# Shaping a minibinder against a DUF4142 domain protein

The target is a DUF4142 domain-containing protein from Cytophagales. The site of interest is a helical surface on which a small nonpolar patch lies among polar and charged side chains, many of them basic.

Target sequence: MKRLLIFTLTMLSISSVIMAQSESENITEIIDELTSKWDGEAVNLGKYEGLSEYCQNRTYRVEMVRLLNKIHHYDTVLYQTVKAKYDESSDQEAKATLDDIEHVEEKYTTKSFLDFLHKECNKFNDVEKNYGKKGGSKYIKETESLEKEAGKYIEVITQRIDLIDEHVHHLSDL

Starting binder, 82 residues: GIKLEEVESVEDLKELFDQLDVDFDEFVENSKGKSFVDVYDSFFAFAVLSYESLDSIDDFKEYRQHAFEKAKILFKYIKEQE

Co-folded model of the target and the binder:
């Protein structure tokens, strides 16, 4: 009961803050920034140049976390907006959108992406330590395997960005 | 060191930034004119990147909420410097 009440109050607080924030720049700027910069975020992600560069370049890691956190913000705002419409009117298009958002949220959390990438960088550093001589067959095999695994996660992030972009266009009809 | 949830002032933020190996004055200067969301996302990114594994964070949702609340202190200070 306490945890259910705290969760409910947290969800209501987020909605209340979004709707009741008299500083329109905070809420409107969040929505406008997410909507107007989406192509820019996809371009930044598409500049992924390999696990070695990612693991050694703090700027790439910072930009990845910023992107993932923006995705989380948009999912939160979108969910609250559409849920309010569904709760008010039982609109079936709103229900379908909520189901899509919930399915994506269950599979693709920011924490799981970050944990995966941290672990891949640890593995890459171990490969460098153990096999760091250029041209060794074990080094090439291990680094190519790690690059494949990281590439799969980058592809999943790209698919999530595409889904959010689709939902953004759908919001203009709600 | 200082934990994220213990931050209550700009001086606490300076201590936290030192732990993160992030230049506080440079961050503030680079953040002038930016939105709250942009400042919060950058702050959050440095905070989570300080961990070797995010499994060491007991409650990631709560940690994110703390980062959001503490970013308000930071953003207010940045606006005062503009």
């Amino acid at each position: 009961m306490k945890r259910l009440l705290i969760f409910t109050l947290t969800m209501l607080s987020i909605s209340s803050v979004i709707m009741a924030q008299s500083e329109s720049e905070n809420i409107t700027e969040i929505i406008d920034e997410l909507t107007s910069k989406w192509d820019g975020e996809a371009v930044n992600l598409g500049k992924y140049e390999g696990l070695s560069e990612y693991c050694q370049n703090r700027t790439y890691r910072v930009e990845m976390v910023r992107l993932l956190n923006k995705i989380h913000h948009y999912d939160t705002v979108l969910y609250q907006t559409v849920k309010a419409k569904y709760d008010e009117s039982s609109d079936q298009e709103a229900k379908a959108t909520l189901d899509d958002i919930e399915h994506v949220e269950e599979k693709y959390t920011t924490k799981s992406f970050l944990d995966f990438l941290h672990k891949e960088c640890n593995k890459f550093n171990d490969v460098e330590k153990n096999y760091g001589k250029k041209g060794g067959s074990k080094y090439i095999k291990e680094t190519e395997s790690l690059e494949k695994e990281a590439g799969k996660y980058i592809e999943v992030i790209t698919q999530r960005i595409d889904l959010i972009d689709e939902h953004v266009h759908h919001l203009s009809d709600l | 060191g200082i934990k994220l949830e213990e931050v209550e002032s700009v001086e606490d933020l300076k201590e936290l930034f030192d732990q993160l190996d992030v230049d506080f004055d440079e961050f503030v200067e680079n953040s002038k004119g930016k939105s709250f969301v942009d400042v919060y996302d950058s702050f959050f990114a440095f905070a989570v990147l300080s961990y070797e594994s995010l499994d060491s964070i007991d409650d990631f949702k709560e940690y994110r909420q703390h980062a959001f609340e503490k970013a308000k202190i930071l953003f207010k200070y940045i606006k005062e410097q503009e």

In the starting design, binder helix 3 lies across target V62 and V65 and reaches the polar residues R66, N69, K70 and H73 beside them. The following loop and helix 4 meet target H72, K111 and L114, while the end of helix 1 meets target R58. All structures and binding outcomes described here are computational predictions, and none comes from an experiment.

Each mutant is made from, and compared with, the template, which is the best design up to that point. Mutations always refer to binder residues.

## 1. R64Y

R64, in binder helix 4, hydrogen-bonds to target N69 and H72 and also rests against H72. With tyrosine in its place, the mutant comes out far behind in the prediction.

Y64 only grazes target N69 and T110. The binder shifts, and its D41 loses a hydrogen bond to N69 as well. A rigid ring with one hydroxyl probably cannot replace the flexible reach and multiple hydrogen-bond donors of arginine. The template keeps R64.

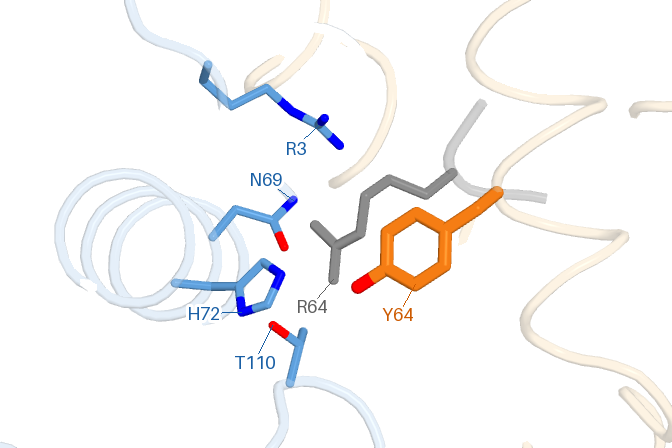
R64Y is shown with the old side chain in gray, the new one in orange, and target R3, N69, H72 and T110 in blue. Dashes in these pictures mark polar contacts in a single prediction; a bond that most other predictions lack is treated as absent in the text.

## 2. A45P

A45 sits in helix 3, with its methyl group against target V62 and V65. The proline mutant is a far poorer predicted binder.

No reliable placement on the target emerges, so new contacts cannot be assigned. Proline lacks the backbone amide hydrogen that a helix needs, and it probably distorts helix 3 where it crosses the nonpolar patch. Alanine stays.

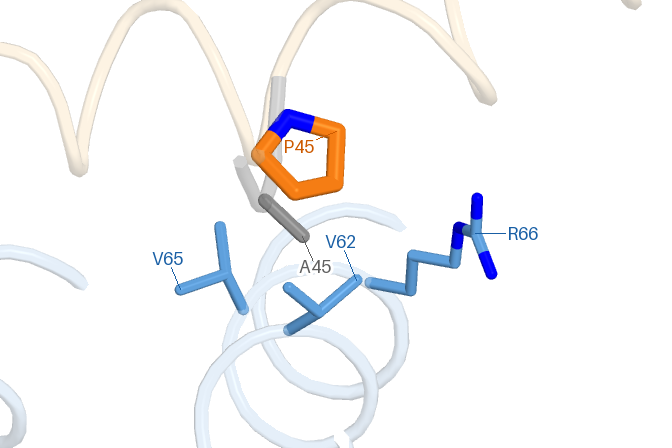
A45P is shown beside target V62, V65 and R66.

## 3. Y40W

Y40, also in helix 3, leans on target H73. Exchanging it for the larger tryptophan puts the mutant far behind the template in the prediction.

W40 still lies against H73, so the contacts do not explain the loss. Even an exchange between aromatic residues that keeps the same partner can be costly. The mutation is dropped.

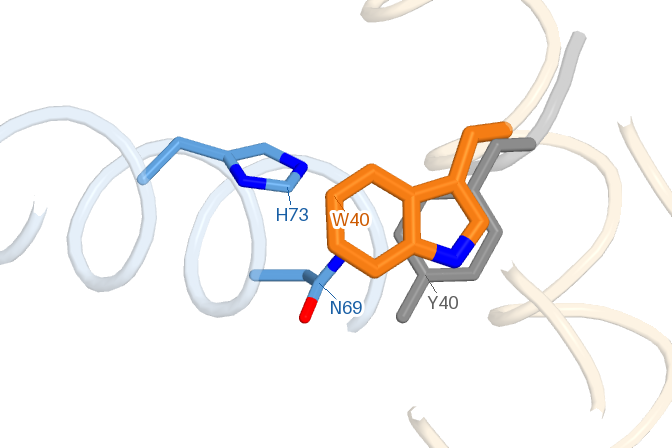
Y40W appears with target N69 and H73.

## 4. F44T

The ring of F44 extends from helix 3 to cover target V65 and N69. Threonine at this position gives a much poorer predicted binder.

The geometry of the resulting complex is uncertain. Threonine is probably too short to cover the same surface, and its branching near the backbone is also less suited to a helix. F44 is retained.

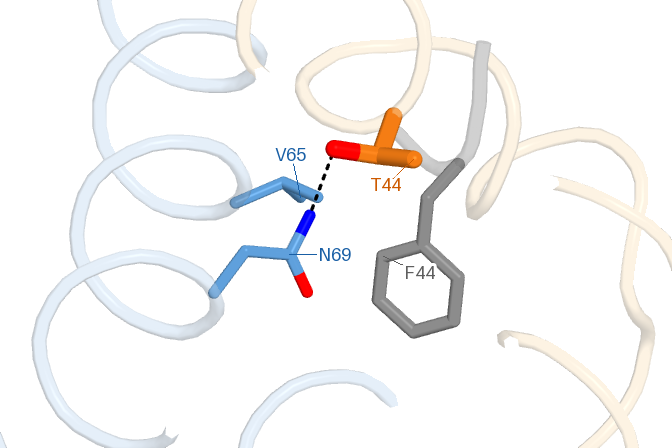
F44T is shown with target V65 and N69.

## 5. S35D

S35, in the loop before helix 3, hydrogen-bonds to target E33. When it becomes aspartate, the mutant comes out about level with the template in the prediction.

D35 has no persistent partner on the target, while binder R64 gains a hydrogen bond to target T110. The bond to E33 may contribute little, or the gain elsewhere may offset its loss. The template keeps serine.

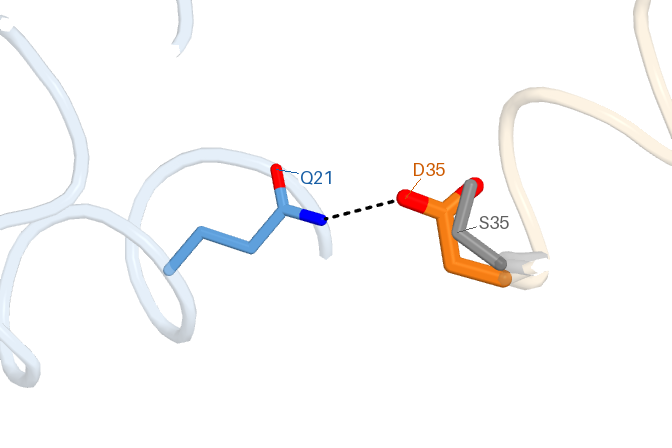
S35D is shown with target Q21, the old binder being laid onto the new pose.

## 6. D38E

D38, in helix 3, forms a salt bridge with target R66 and lies near the like charge of target E33. Glutamate keeps the charge and adds one methylene group. In the prediction, this mutant falls far behind.

It has no dependable binding arrangement. One possible reason is that the longer side chain carries its carboxylate away from R66 or toward E33, since a salt bridge depends on position as well as charge. Aspartate remains.

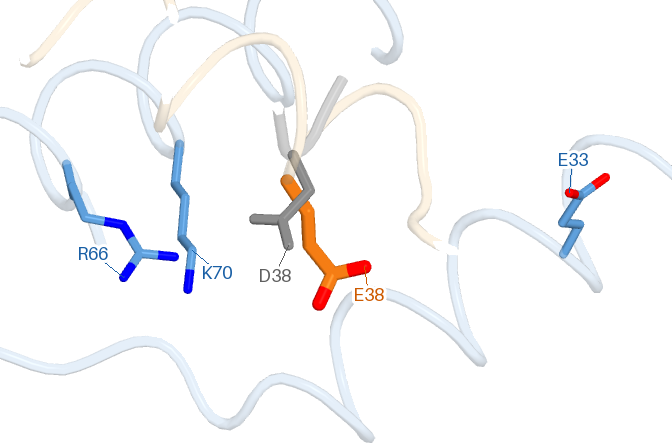
D38E appears among target E33, R66 and K70.

## 7. V48H

V48, in helix 3, makes only glancing contact with target V65 and L114. Replacing it with histidine yields a far poorer predicted binder.

The model cannot place this mutant with confidence. A larger, polar ring probably fits badly between these nonpolar target residues, so light contact need not mean that there is room to spare. Valine is kept.

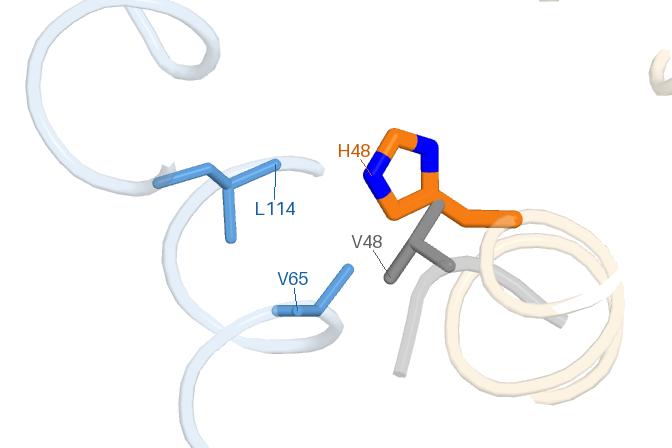
V48H is shown with target V65 and L114.

## 8. F60Q

F60, in helix 4, lies against target K111. The glutamine mutant comes out far behind in the prediction.

The binder adopts a different pose, in which Q60 touches target T109 and hydrogen-bonds to the backbone of T110. Lysine has a long nonpolar stem, and an aromatic ring resting on it may help hold the original orientation in a way that the new hydrogen bond does not. The template keeps F60.

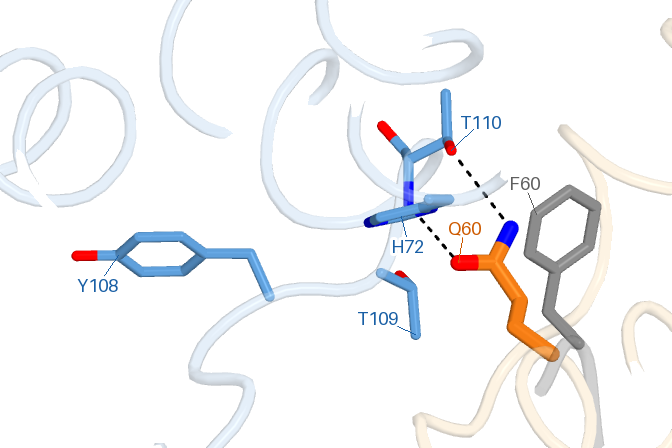
F60Q is shown with target H72, Y108, T109 and T110, the old binder being superimposed on the new pose.

## 9. L49R

L49, in helix 3, nestles against target R61, V62 and V65. With arginine here, the design is a much poorer predicted binder.

No trustworthy model of the complex results. The likely difficulty is twofold: a charged group is brought onto the valine patch, and it arrives near the positive charge of target R61. Leucine stays.

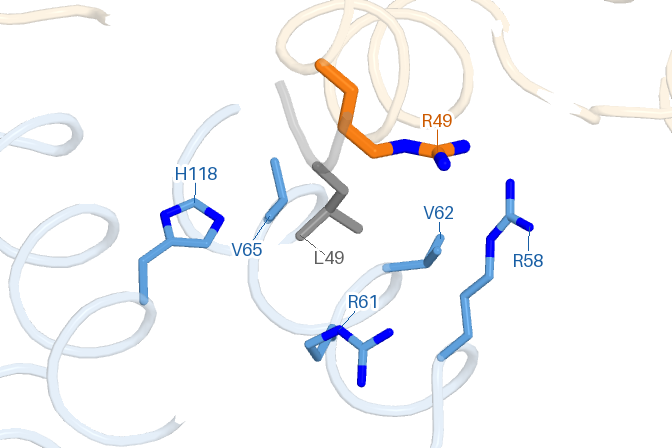
The L49R mutant is laid onto the template's pose beside target R58, R61, V62, V65 and H118.

## 10. L54Q

L54, in the loop between helices 3 and 4, contacts target K111 and L114. Changing it to glutamine leaves the mutant behind in the prediction.

Q54 finds no lasting partner, and the binder shifts. Binder D41 loses its packing against target R66 and its hydrogen bond to N69, while binder D38 moves near the like charge of target E41. Glutamine seems to give up the leucine's contacts without supplying a replacement, with effects that reach helix 3. It is not carried forward.

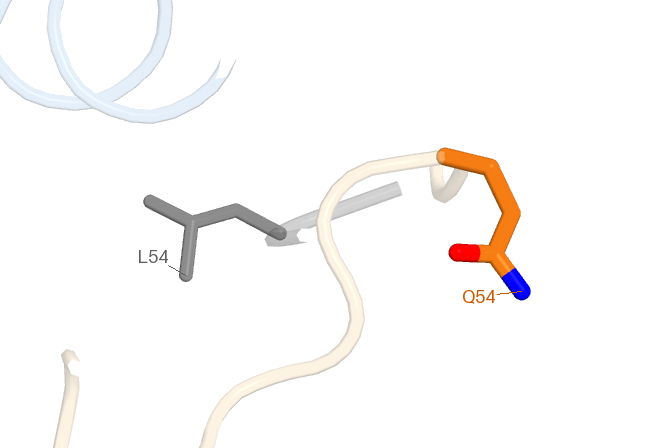
L54Q is shown with the old binder laid onto the new pose and no target residue near enough to draw.

## 11. A45I

The small side chain of A45, which meets target V62 and V65 from helix 3, is now replaced by isoleucine. The mutant ranks far behind the template in the prediction.

Its position on the target is unresolved. Isoleucine matches the nonpolar character of the valines, but its branched bulk probably holds the helices apart. Together with A45P, this suggests that the position needs a residue both small and comfortable in a helix. Alanine is retained.

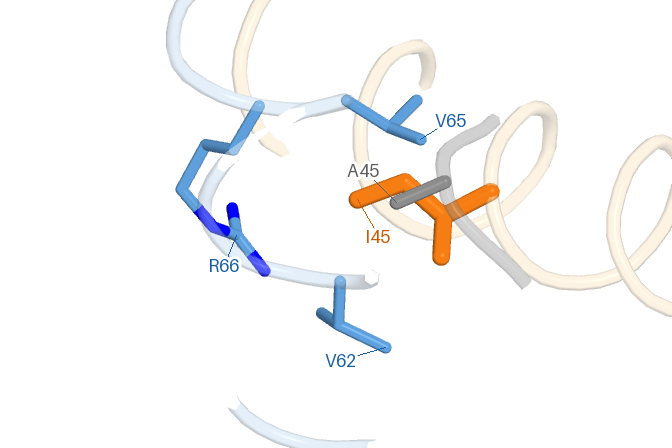
A45I appears with target V62, V65 and R66.

## 12. L20M

L20, at the end of helix 1, hydrogen-bonds through its backbone to target R58. The methionine mutant is a better predicted binder and becomes the template.

M20 keeps the same backbone bond. The pose shifts, and binder R64 gains a hydrogen bond to target T110. That bond also appears with S35D, which brings no improvement, so the contacts do not fully explain the gain. The more flexible methionine may let the binder settle differently.

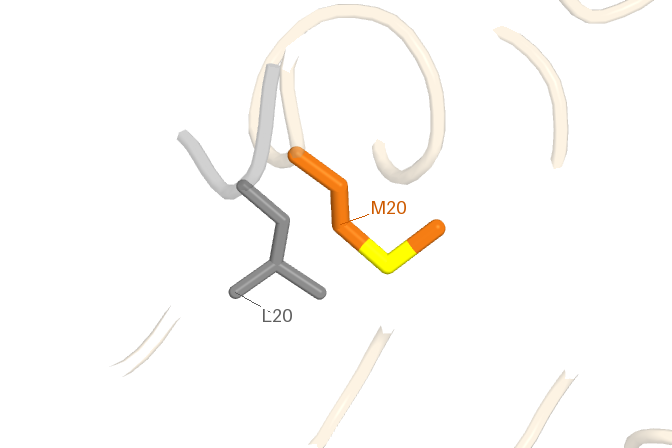
L20M is shown with no target residue close enough to be drawn.

## 13. D41S

D41, in helix 3, rests against target R66, hydrogen-bonds to N69 and H73, and forms a salt bridge with K70. Serine, introduced into the L20M template, comes out ahead in the prediction.

S41 touches target R66 and N69 and keeps the hydrogen bond to N69. As the binder shifts, its V37 meets target H73 and its S35 hydrogen-bonds to target E41. There are apparent costs too: binder D38 approaches the like charge of target E41, and binder E52 loses a backbone hydrogen bond to target H118. The smaller side chain may allow a better overall seating of helix 3 that outweighs the lost interactions. The template is now L20M/D41S.

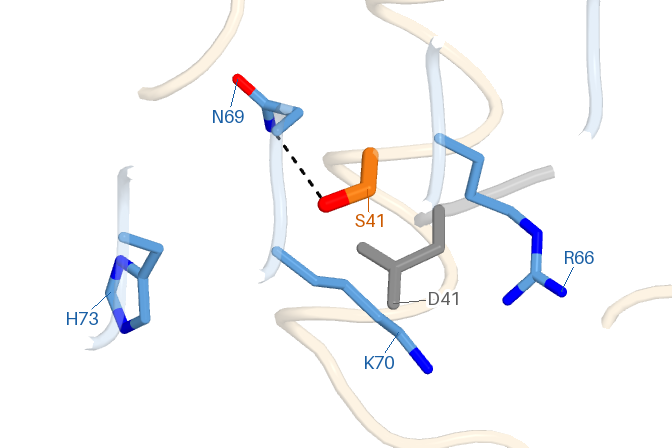
D41S is shown with target R66, N69, K70 and H73.

## 14. S35L

In this template, loop residue S35 hydrogen-bonds to target E41. Substituting leucine makes a poorer predicted binder.

L35 lies against target K37, but its side chain cannot form a hydrogen bond. Since aspartate is tolerated here in the starting design, this charged neighborhood may suit a small polar residue better than a nonpolar one, although the two mutants have different templates. Serine stays.

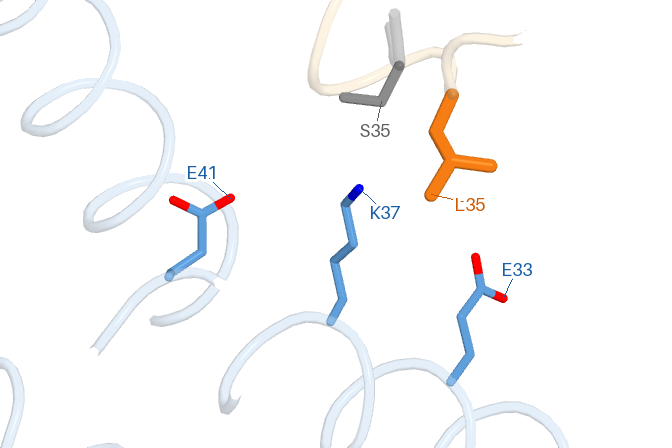
S35L appears with target E33, K37 and E41.

## 15. L54S

Loop residue L54 still contacts target K111 and L114. With serine in its place, predicted binding is about unchanged.

S54 hydrogen-bonds to target D115, binder S53 meets target H118, and binder F60 now reaches target L114. These contacts probably compensate for the missing leucine, as nothing does in L54Q, though the change of template may also matter. With no advantage to offer, the mutation is not adopted.

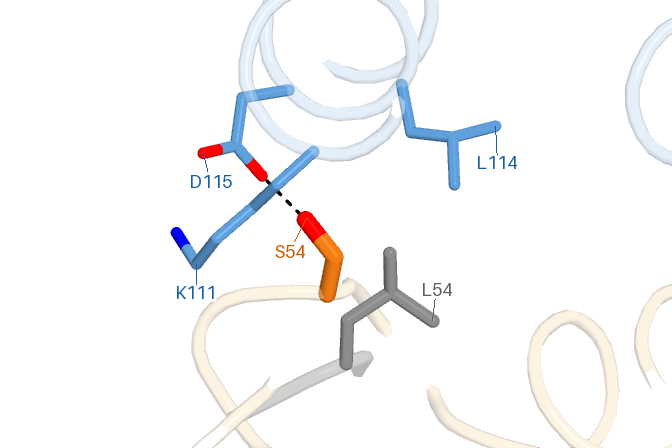
L54S is shown with target K111, L114 and D115.

## The final design

The best design is L20M/D41S, which is a far better predicted binder than the starting design and has a confidently modelled interface.

Final sequence: GIKLEEVESVEDLKELFDQMDVDFDEFVENSKGKSFVDVYSSFFAFAVLSYESLDSIDDFKEYRQHAFEKAKILFKYIKEQE

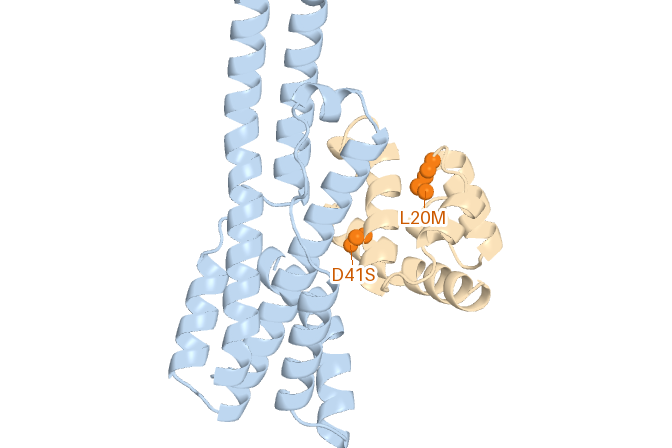
The final complex is shown with the target in pale blue, the binder in pale orange, and the side chains of M20 and S41 as orange spheres.

## What this target wants from a binder

The predictions favor a helix that fits closely over target V62 and V65. On the binder, this means an aromatic ring at 44, a small alanine at 45, and nonpolar valine and leucine at 48 and 49. F46 also contacts the patch, although it is not varied here. Proline or added bulk at 45, a short polar residue at 44, and histidine at 48 or arginine at 49 are all strongly disfavored.

Where the helix meets target R66, N69 and K70, size appears to matter as much as charge. The predictions favor aspartate over glutamate at binder position 38, which in the final design forms salt bridges with both R66 and K70. They also prefer tyrosine to tryptophan at 40 and serine to aspartate at 41. Helix 4 provides a second anchor, with phenylalanine at 60 against target T110 and K111, and arginine at 64 bonding to target N69, H72 and T110.

The edges allow more choice. Methionine is favored over leucine at binder position 20, and a small polar residue over leucine at 35. Position 54 accepts leucine or serine, each of which finds a partner on the target, whereas glutamine finds none and fares worse. Overall, the predictions favor preserving the close fit of the central helix and judging each polar contact by its effect on the whole interface.